# Mutations in a nanobody against kynurenine formamidase

The target was kynurenine formamidase (BNA7) from *Scheffersomyces stipitis*.

Target sequence: MSEKIVFYGKEQLQRIRIFNYSESNDKTLIVLHGGGWRDPRNSYNDFEDMANYILEEKKATNINIIGIDYRLSPFIKHPVHLIDVLTAFRYILENYKTGQLSIVGHSVGATLLLEILNYVEIIQTGLEQLETSEPSIEELQTLFDFISKNLTFKTMYFLDGIYDVRALLEEYPSYDFFVKSAFVSTVAIEEASQLSWKQHNEAFKIAVDKYEILHSLEDELLSLNQPKLFAKYLQDRKIECSFRTGNWGEHEQVYRSQAVSEHVLQNM

Starting nanobody, numbered sequentially: EVQLVESGGGLVQPGGSLRLSCAASGFTFSEYYMSWVRQAPGKGLEWVAVISSDGSRTDYVDSVKGRFTISRDNAKKSLYLQMNSLRAEDTAVYYCARYGSWMDKSWFDSRGQGTLVTVSS

Structure prediction before any mutation:
Amino acid sequence: MSEKIVFYGKEQLQRIRIFNYSESNDKTLIVLHGGGWRDPRNSYNDFEDMANYILEEKKATNINIIGIDYRLSPFIKHPVHLIDVLTAFRYILENYKTGQLSIVGHSVGATLLLEILNYVEIIQTGLEQLETSEPSIEELQTLFDFISKNLTFKTMYFLDGIYDVRALLEEYPSYDFFVKSAFVSTVAIEEASQLSWKQHNEAFKIAVDKYEILHSLEDELLSLNQPKLFAKYLQDRKIECSFRTGNWGEHEQVYRSQAVSEHVLQNM
Amino acid sequence: EVQLVESGGGLVQPGGSLRLSCAASGFTFSEYYMSWVRQAPGKGLEWVAVISSDGSRTDYVDSVKGRFTISRDNAKKSLYLQMNSLRAEDTAVYYCARYGSWMDKSWFDSRGQGTLVTVSS
Repeated sequence: MSEKIVFYGKEQLQRIRIFNYSESNDKTLIVLHGGGWRDPRNSYNDFEDMANYILEEKKATNINIIGIDYRLSPFIKHPVHLIDVLTAFRYILENYKTGQLSIVGHSVGATLLLEILNYVEIIQTGLEQLETSEPSIEELQTLFDFISKNLTFKTMYFLDGIYDVRALLEEYPSYDFFVKSAFVSTVAIEEASQLSWKQHNEAFKIAVDKYEILHSLEDELLSLNQPKLFAKYLQDRKIECSFRTGNWGEHEQVYRSQAVSEHVLQNM
Repeated sequence: EVQLVESGGGLVQPGGSLRLSCAASGFTFSEYYMSWVRQAPGKGLEWVAVISSDGSRTDYVDSVKGRFTISRDNAKKSLYLQMNSLRAEDTAVYYCARYGSWMDKSWFDSRGQGTLVTVSS
């Protein structure tokens, strides 16, 4: 596996890790870490064990693995994490032949995957709440145009995710400290949550062939309530999804589970 | 184990300045974001400032912006808070704090014993 780091922006966390790459590979797996929007101990290196299992233990050929880092709260706020992720995707697609693209998002990484499905409205509304001049309207439209034309996924894997932030805070009121670190206000939290769950959108902004929901039964931080809500949301939209559970360790261990890595490998 | 030892508090008149220091040990200081939090008499903890692990990014509660400066020296494993233009409402015990994981269900996972700052004429 490679330690290659490439920057898609000016800031230290606006970076990707190339675990491996060959332009002859016809599949690429993207890995997207969590950590409550704020924990610098979480990074693309969370997925070292998954990458090692796929590339070194199973010796899978034809698969690239690339990890995305993004800027963290409290120094930036929603929707800047999502803007960074989309900017990383533009960089990857402009500089690498990826073939068929799949993605794993863990915890808040899964939240970001959900947000990608309706990214235009989420980003526009979030930026209004921030009252910031960066990115400019022109820069944002250029990014949106690129993403709408070029980004599709074979499989999205949602691993021990947070999907409904309002429901999260109702179940775990003590989690408001990290949620408030990531959003400028209670209004911003409510709007982001409402926009992710709107029923008036007939189709998502990003084409995805397959939705895989994974949740460890041993997760000590998140109950099954979150993935059940998301599975029901997809079912109500007539979107097929797979929902799997297993004994895959605690919240920060699940992405290190060989069983999870094997499932990802077999279904991409 | 994690140890954080604050110093530099004291009595100061309104408009004055103080510099707080924090000596850190028992962990790899350069790998952690660090914070100052404070507790005024009869009130809860208030986050004051945060600094990233390499020192390149800082943020402050609105009430101290432009008056307080957080800094760090990773070689000396030290955290600092320069407090200028002090006001009576800045009177509090100030704690050096290691930035917490969301799994800690708190702004911080460790803090020191604190140092008292009293702003009074």

Every structure and every effect on binding was a computational prediction rather than a measurement.

## CDR3 and the CDR2 flank

The first mutant carried S106V, at a CDR3 serine that grazed target R38 and F177. It was predicted to perform like the starting design, which remained the incumbent. Valine made the same marginal contacts, apparently burying too little surface to matter.

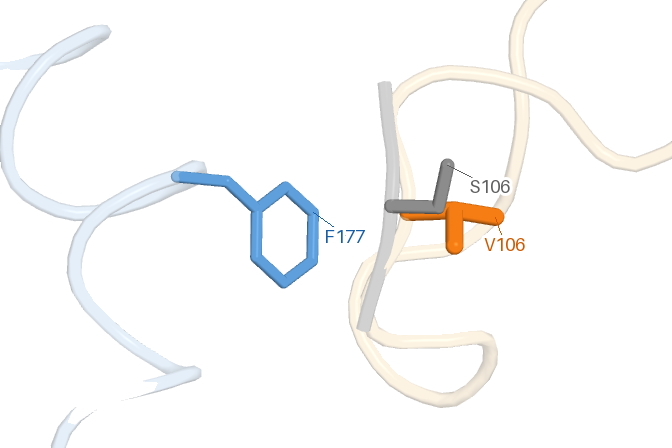
S106V near target F177, with the old side chain gray, the new one orange and the target blue. The close-ups each come from a single predicted structure, whose polar contacts are dashed; the discussion ignores those that don't recur across predictions.

S52N altered a CDR2 residue lying against target F75, and D104T a CDR3 residue skimming target R41. The mutant was predicted to bind more tightly and became the incumbent. N52 stayed on F75, T104 brushed target F177, and binder W102 traded target Y175 for R38 and D39. The loop may have settled differently, but neither mutation could be credited alone.

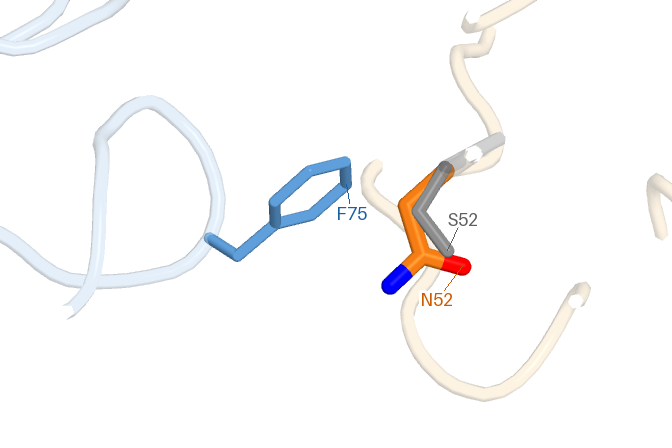
S52N beside target F75.

Y32Q, Y99K, M103H, K105A and D109E came together. Y99 had hydrogen-bonded to target R38 and rested on P40, Y32 and D109 had engaged target R41, and M103 and K105 had touched target L221 and Y175. Predicted affinity fell sharply, and the incumbent stood. The complex could not be modelled reliably, perhaps because so many contacts were disturbed at once.

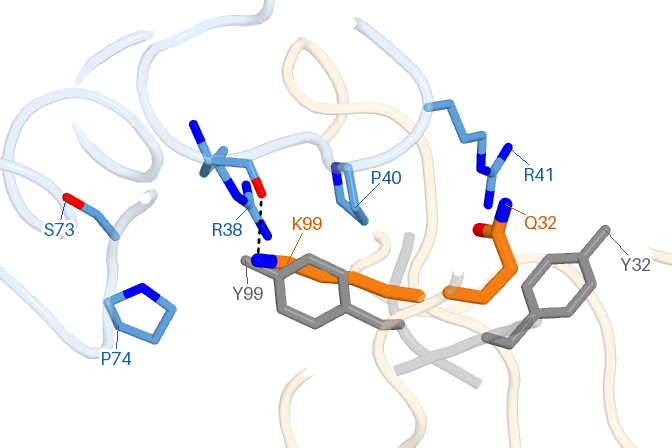
Y99K and Y32Q with target R38, P40 and R41.

The next mutant combined R57K, M103K, T104E, K105R and S110Y. R57 had formed a salt bridge with target E11, while M103, T104 and K105 had met target L221, F177 and Y175, respectively; S110 had no stable partner. The set was a large predicted improvement and was adopted. K57 and K103 preserved the E11 and L221 contacts, and R105 added hydrogen bonds to target S174 and Y175. These bonds were only one possible cause, since E104 and Y110, though without lasting contacts, could have acted indirectly.

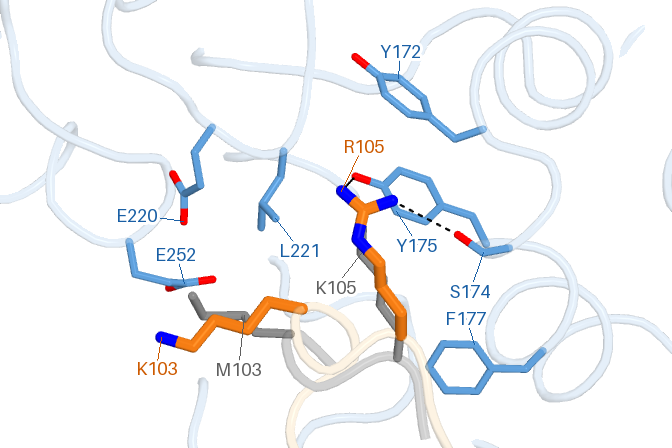
K105R and M103K with target S174, Y175 and L221.

K57R and Y110S restored starting residues, the former at the bridge to target E11, while R98K replaced an arginine near the similarly charged target R41. This binder was predicted to underperform the incumbent severely and was discarded. No dependable binding mode emerged even though every charge was conserved, suggesting that side-chain shape mattered.

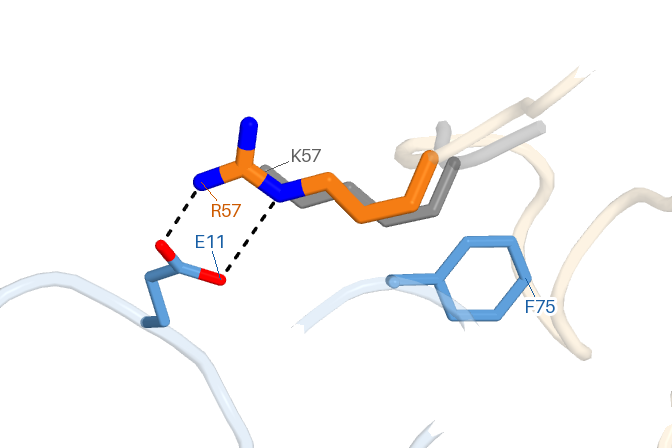
K57R with target E11 and F75.

## The aromatic contacts and their neighbours

S53Q and Y110S, at positions without stable target contacts, accompanied S106T at the edge of target R38 and F177. The mutant was expected to bind much like the incumbent and was not kept. Q53 grazed target P40 and binder K103 formed a salt bridge with target D39, with no evident net benefit.

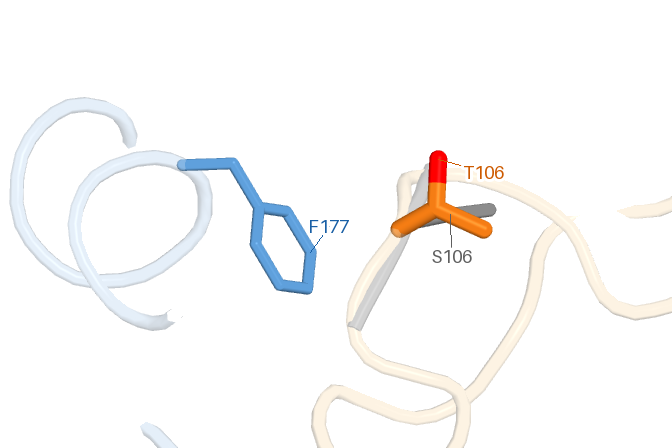
S106T beside target F177.

N52Y enlarged the residue against target F75, while Y99F removed the hydroxyl from a tyrosine hydrogen-bonded to target R38. Computed affinity dropped steeply, and both were rejected. With no credible complex to inspect, crowding at position 52 and lost hydrogen bonding at 99 were both plausible causes.

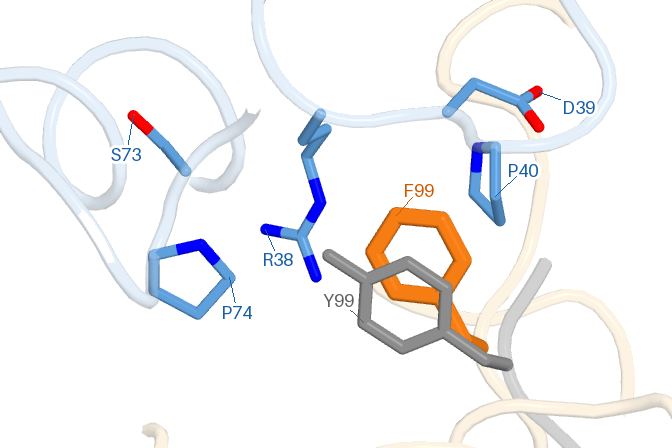
Y99F with target R38, D39 and P40.

W102Y and W107Y shrank two tryptophans. W102 had nestled among target G35, G36, Y175, F178, L221 and H251, and W107 had leaned on target F177. The pair was a predicted setback and was dropped. Y102 gained a hydrogen bond to target E252 but lost Y175 and H251, and Y107 left F177. The smaller rings probably filled these sites less completely.

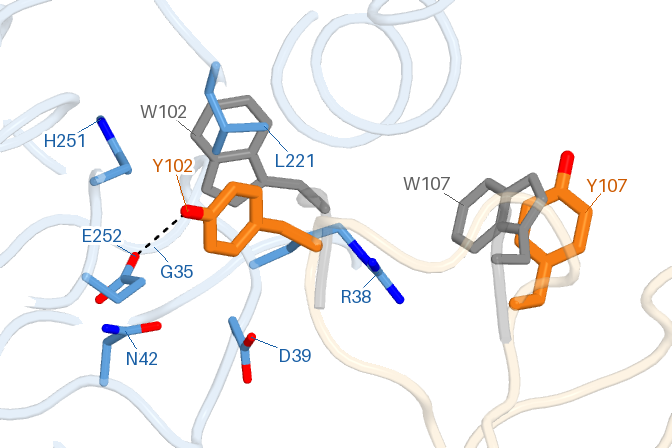
W102Y and W107Y with target R38, L221, H251 and E252.

S53Q and S106T were then tested by themselves, again replacing a serine with no stable partner and one bordering target R38 and F177. This binder outperformed the incumbent in the prediction and succeeded it. The faint contacts of Q53 with target P40 and T106 with F177 hardly explained the gain. The earlier mutant with this pair differed only by Y110S, implying that Y110 helped, perhaps by supporting CDR3.

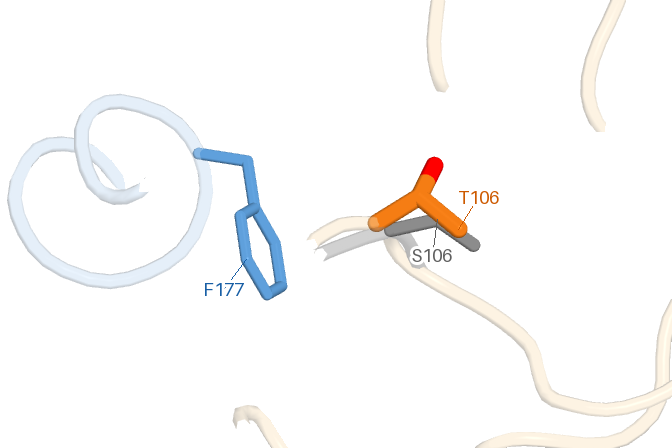
S106T and the nearby target F177.

Y33M, Y99R, S101H and W102Y changed residues that had engaged, respectively, target P40 and F75, R38, D39, and the pocket around H251. The mutant was predicted to bind far more loosely and was set aside. It could not be placed with confidence; lost aromatic packing and an arginine facing target R38 may both have contributed.

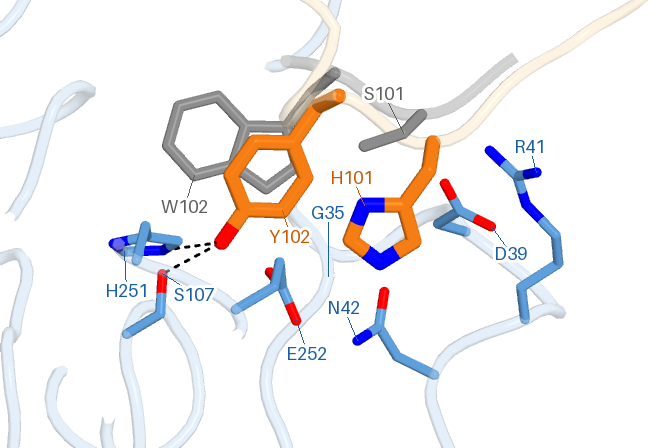
W102Y and S101H with target D39, R41 and H251.

## The polar contacts

K57R and R105K exchanged basic residues at the salt bridge to target E11 and the hydrogen bond to target Y175. Modelled affinity held, and the incumbent was retained. R57 kept the bridge, and K105 lay against Y175 without the hydrogen bond, suggesting that this bond was dispensable.

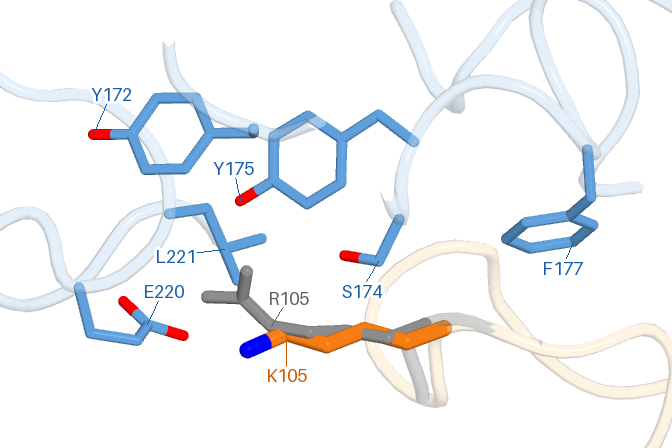
R105K with target S174, Y175 and F177.

S30D, S101K and T106E replaced a residue without steady contacts, a serine hydrogen-bonded to target D39, and a threonine skimming target F177. Together they set predicted binding back and were not carried forward. K101 touched target D39 and R41 but formed neither the old hydrogen bond nor a salt bridge. A short hydroxyl side chain may have fitted better than a long cation beside R41, although that mutation was not isolated.

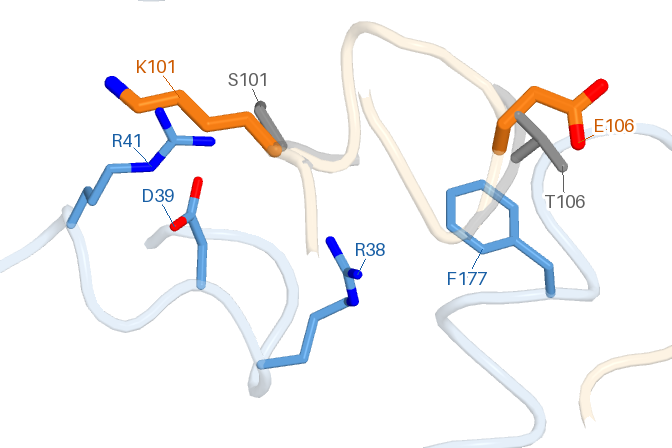
S101K and T106E with target R38, D39, R41 and F177.

N52V, K57W and T58F remodelled the CDR2 patch facing target F75 and E11, while R105Q altered the partner of target Y175. The binder was predicted to fall far short of the incumbent, which stayed. No reliable complex resulted, possibly because the E11 salt bridge was removed and bulky rings crowded F75.

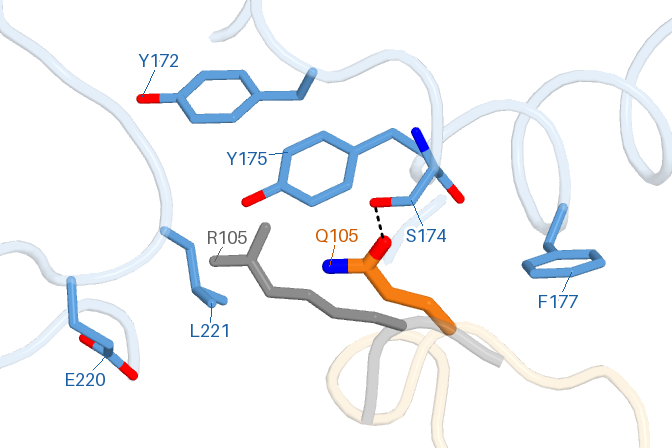
R105Q with target S174, Y175 and L221.

## The CDR1 periphery and the base of CDR3

T28D, S30D, S35T and S56E all affected residues lacking stable target contacts. The mutant was predicted to bind more tightly and became the incumbent. No new contact explained this; the added negative charge may have complemented basic target residues from a distance.

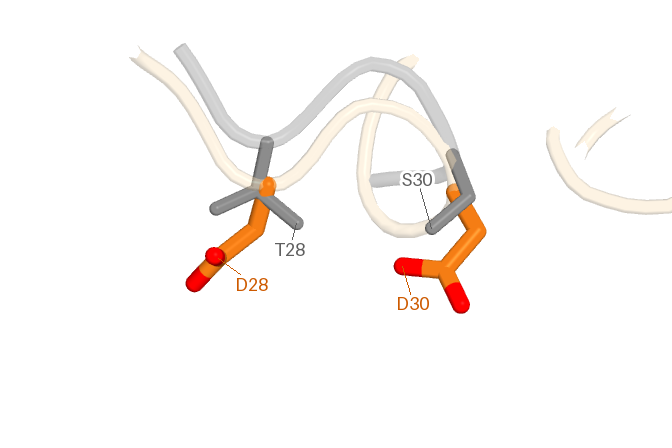
T28D and S30D, with no target residue close enough to be shown.

D28T reverted one of those peripheral positions, and T106V removed a hydroxyl at the margin of target F177. Predicted affinity slipped slightly, so the incumbent remained. V106 still only brushed F177, and binder E31 even gained a salt bridge to target R41, leaving the small loss unexplained.

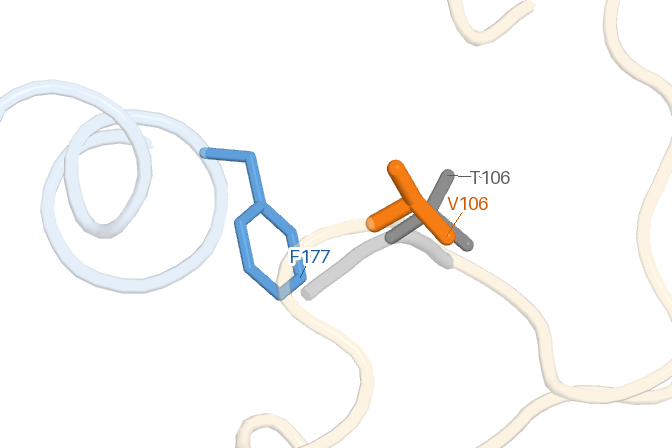
T106V beside target F177.

D28T was next paired with R98T; neither old residue steadily touched the target. The combination was a major predicted setback and was rejected. Neither threonine made a lasting contact, but binder Y99 lost its hold on target P40 and the backbone of R38. As the mutant containing R98K had also fared badly, R98 may have helped to position CDR3.

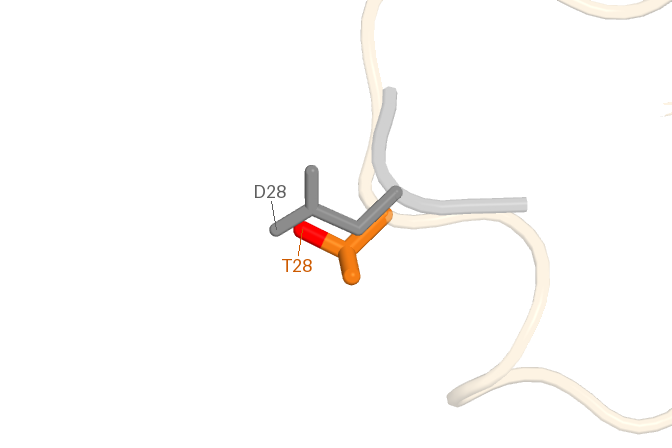
D28T, with no target residue within drawing range.

E31D and T58V changed residues lightly touching target R41 and F75, and G100Y replaced a glycine whose backbone hydrogen-bonded to target R38. This binder greatly underperformed the incumbent in the prediction and was discarded. It yielded no trustworthy binding mode, conceivably because the loop had no room for a ring at position 100.

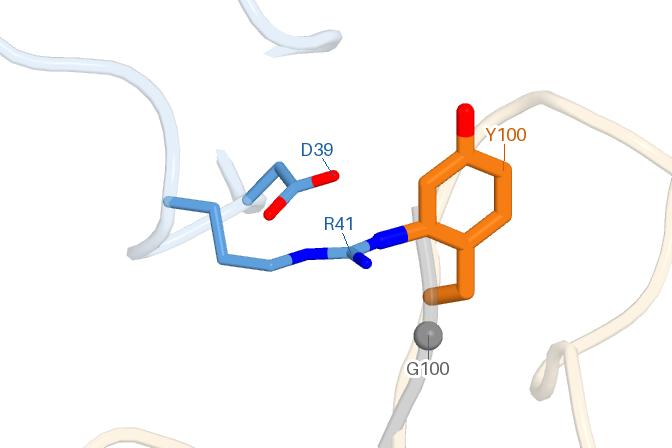
G100Y with target D39 and R41.

D28T, still away from the target, was also combined with Y99W and R105K. Y99 had engaged target R38 and P40, and R105 had rested on target Y175. The mutant was predicted to bind slightly more tightly and was adopted. W99 kept the hydrogen bond to the R38 backbone, lost the one to its side chain and reached target P74, while K105 stayed on Y175. The indole may have offered broader packing while still donating a hydrogen bond.

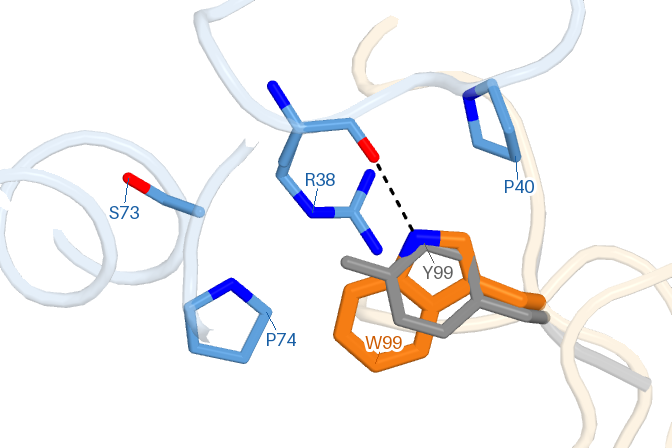
Y99W with target R38, P40, S73 and P74.

## The interface as a whole

This last mutant was the best design, with a confidently modelled interface and far better predicted binding than the start. It carried S30D, S35T, S52N, S53Q, S56E, R57K, Y99W, M103K, D104E, S106T and S110Y.

Final sequence: EVQLVESGGGLVQPGGSLRLSCAASGFTFDEYYMTWVRQAPGKGLEWVAVINQDGEKTDYVDSVKGRFTISRDNAKKSLYLQMNSLRAEDTAVYYCARWGSWKEKTWFDYRGQGTLVTVSS

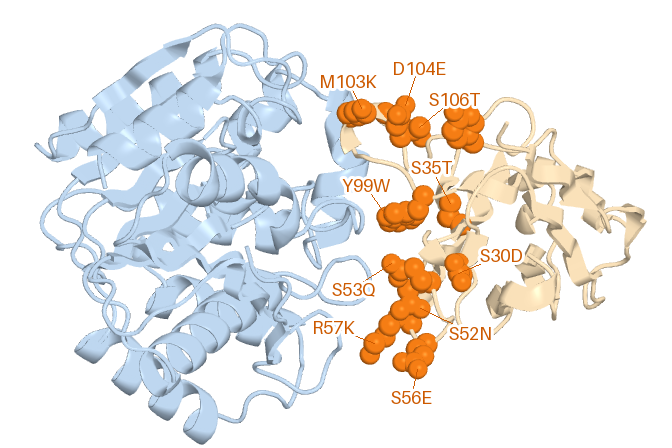
The final complex, with the target pale blue, the binder pale orange and side chains differing from the start as orange spheres.

The predictions favored a CDR3 fitted closely to target R38, D39 and P40, with an aromatic hydrogen-bond donor at binder position 99, glycine at 100 and a small polar residue at 101. They also favored tryptophans at 102, in the pocket lined by target F178, L221 and H251, and at 107, against target F177. Binder Y33, V50, N52 and D59 surrounded target F75, and either lysine or arginine served at 57, opposite target E11, and at 105, against target Y175.

Outside the direct contacts, the preferred designs kept R98 and Y110 and had a more acidic periphery. Although the evidence came mostly from combined mutations, the predictions argued against shrinking the tryptophans, adding bulk at 100 or 101, crowding CDR2 with aromatic rings, or placing a positive charge at 99 opposite target R38.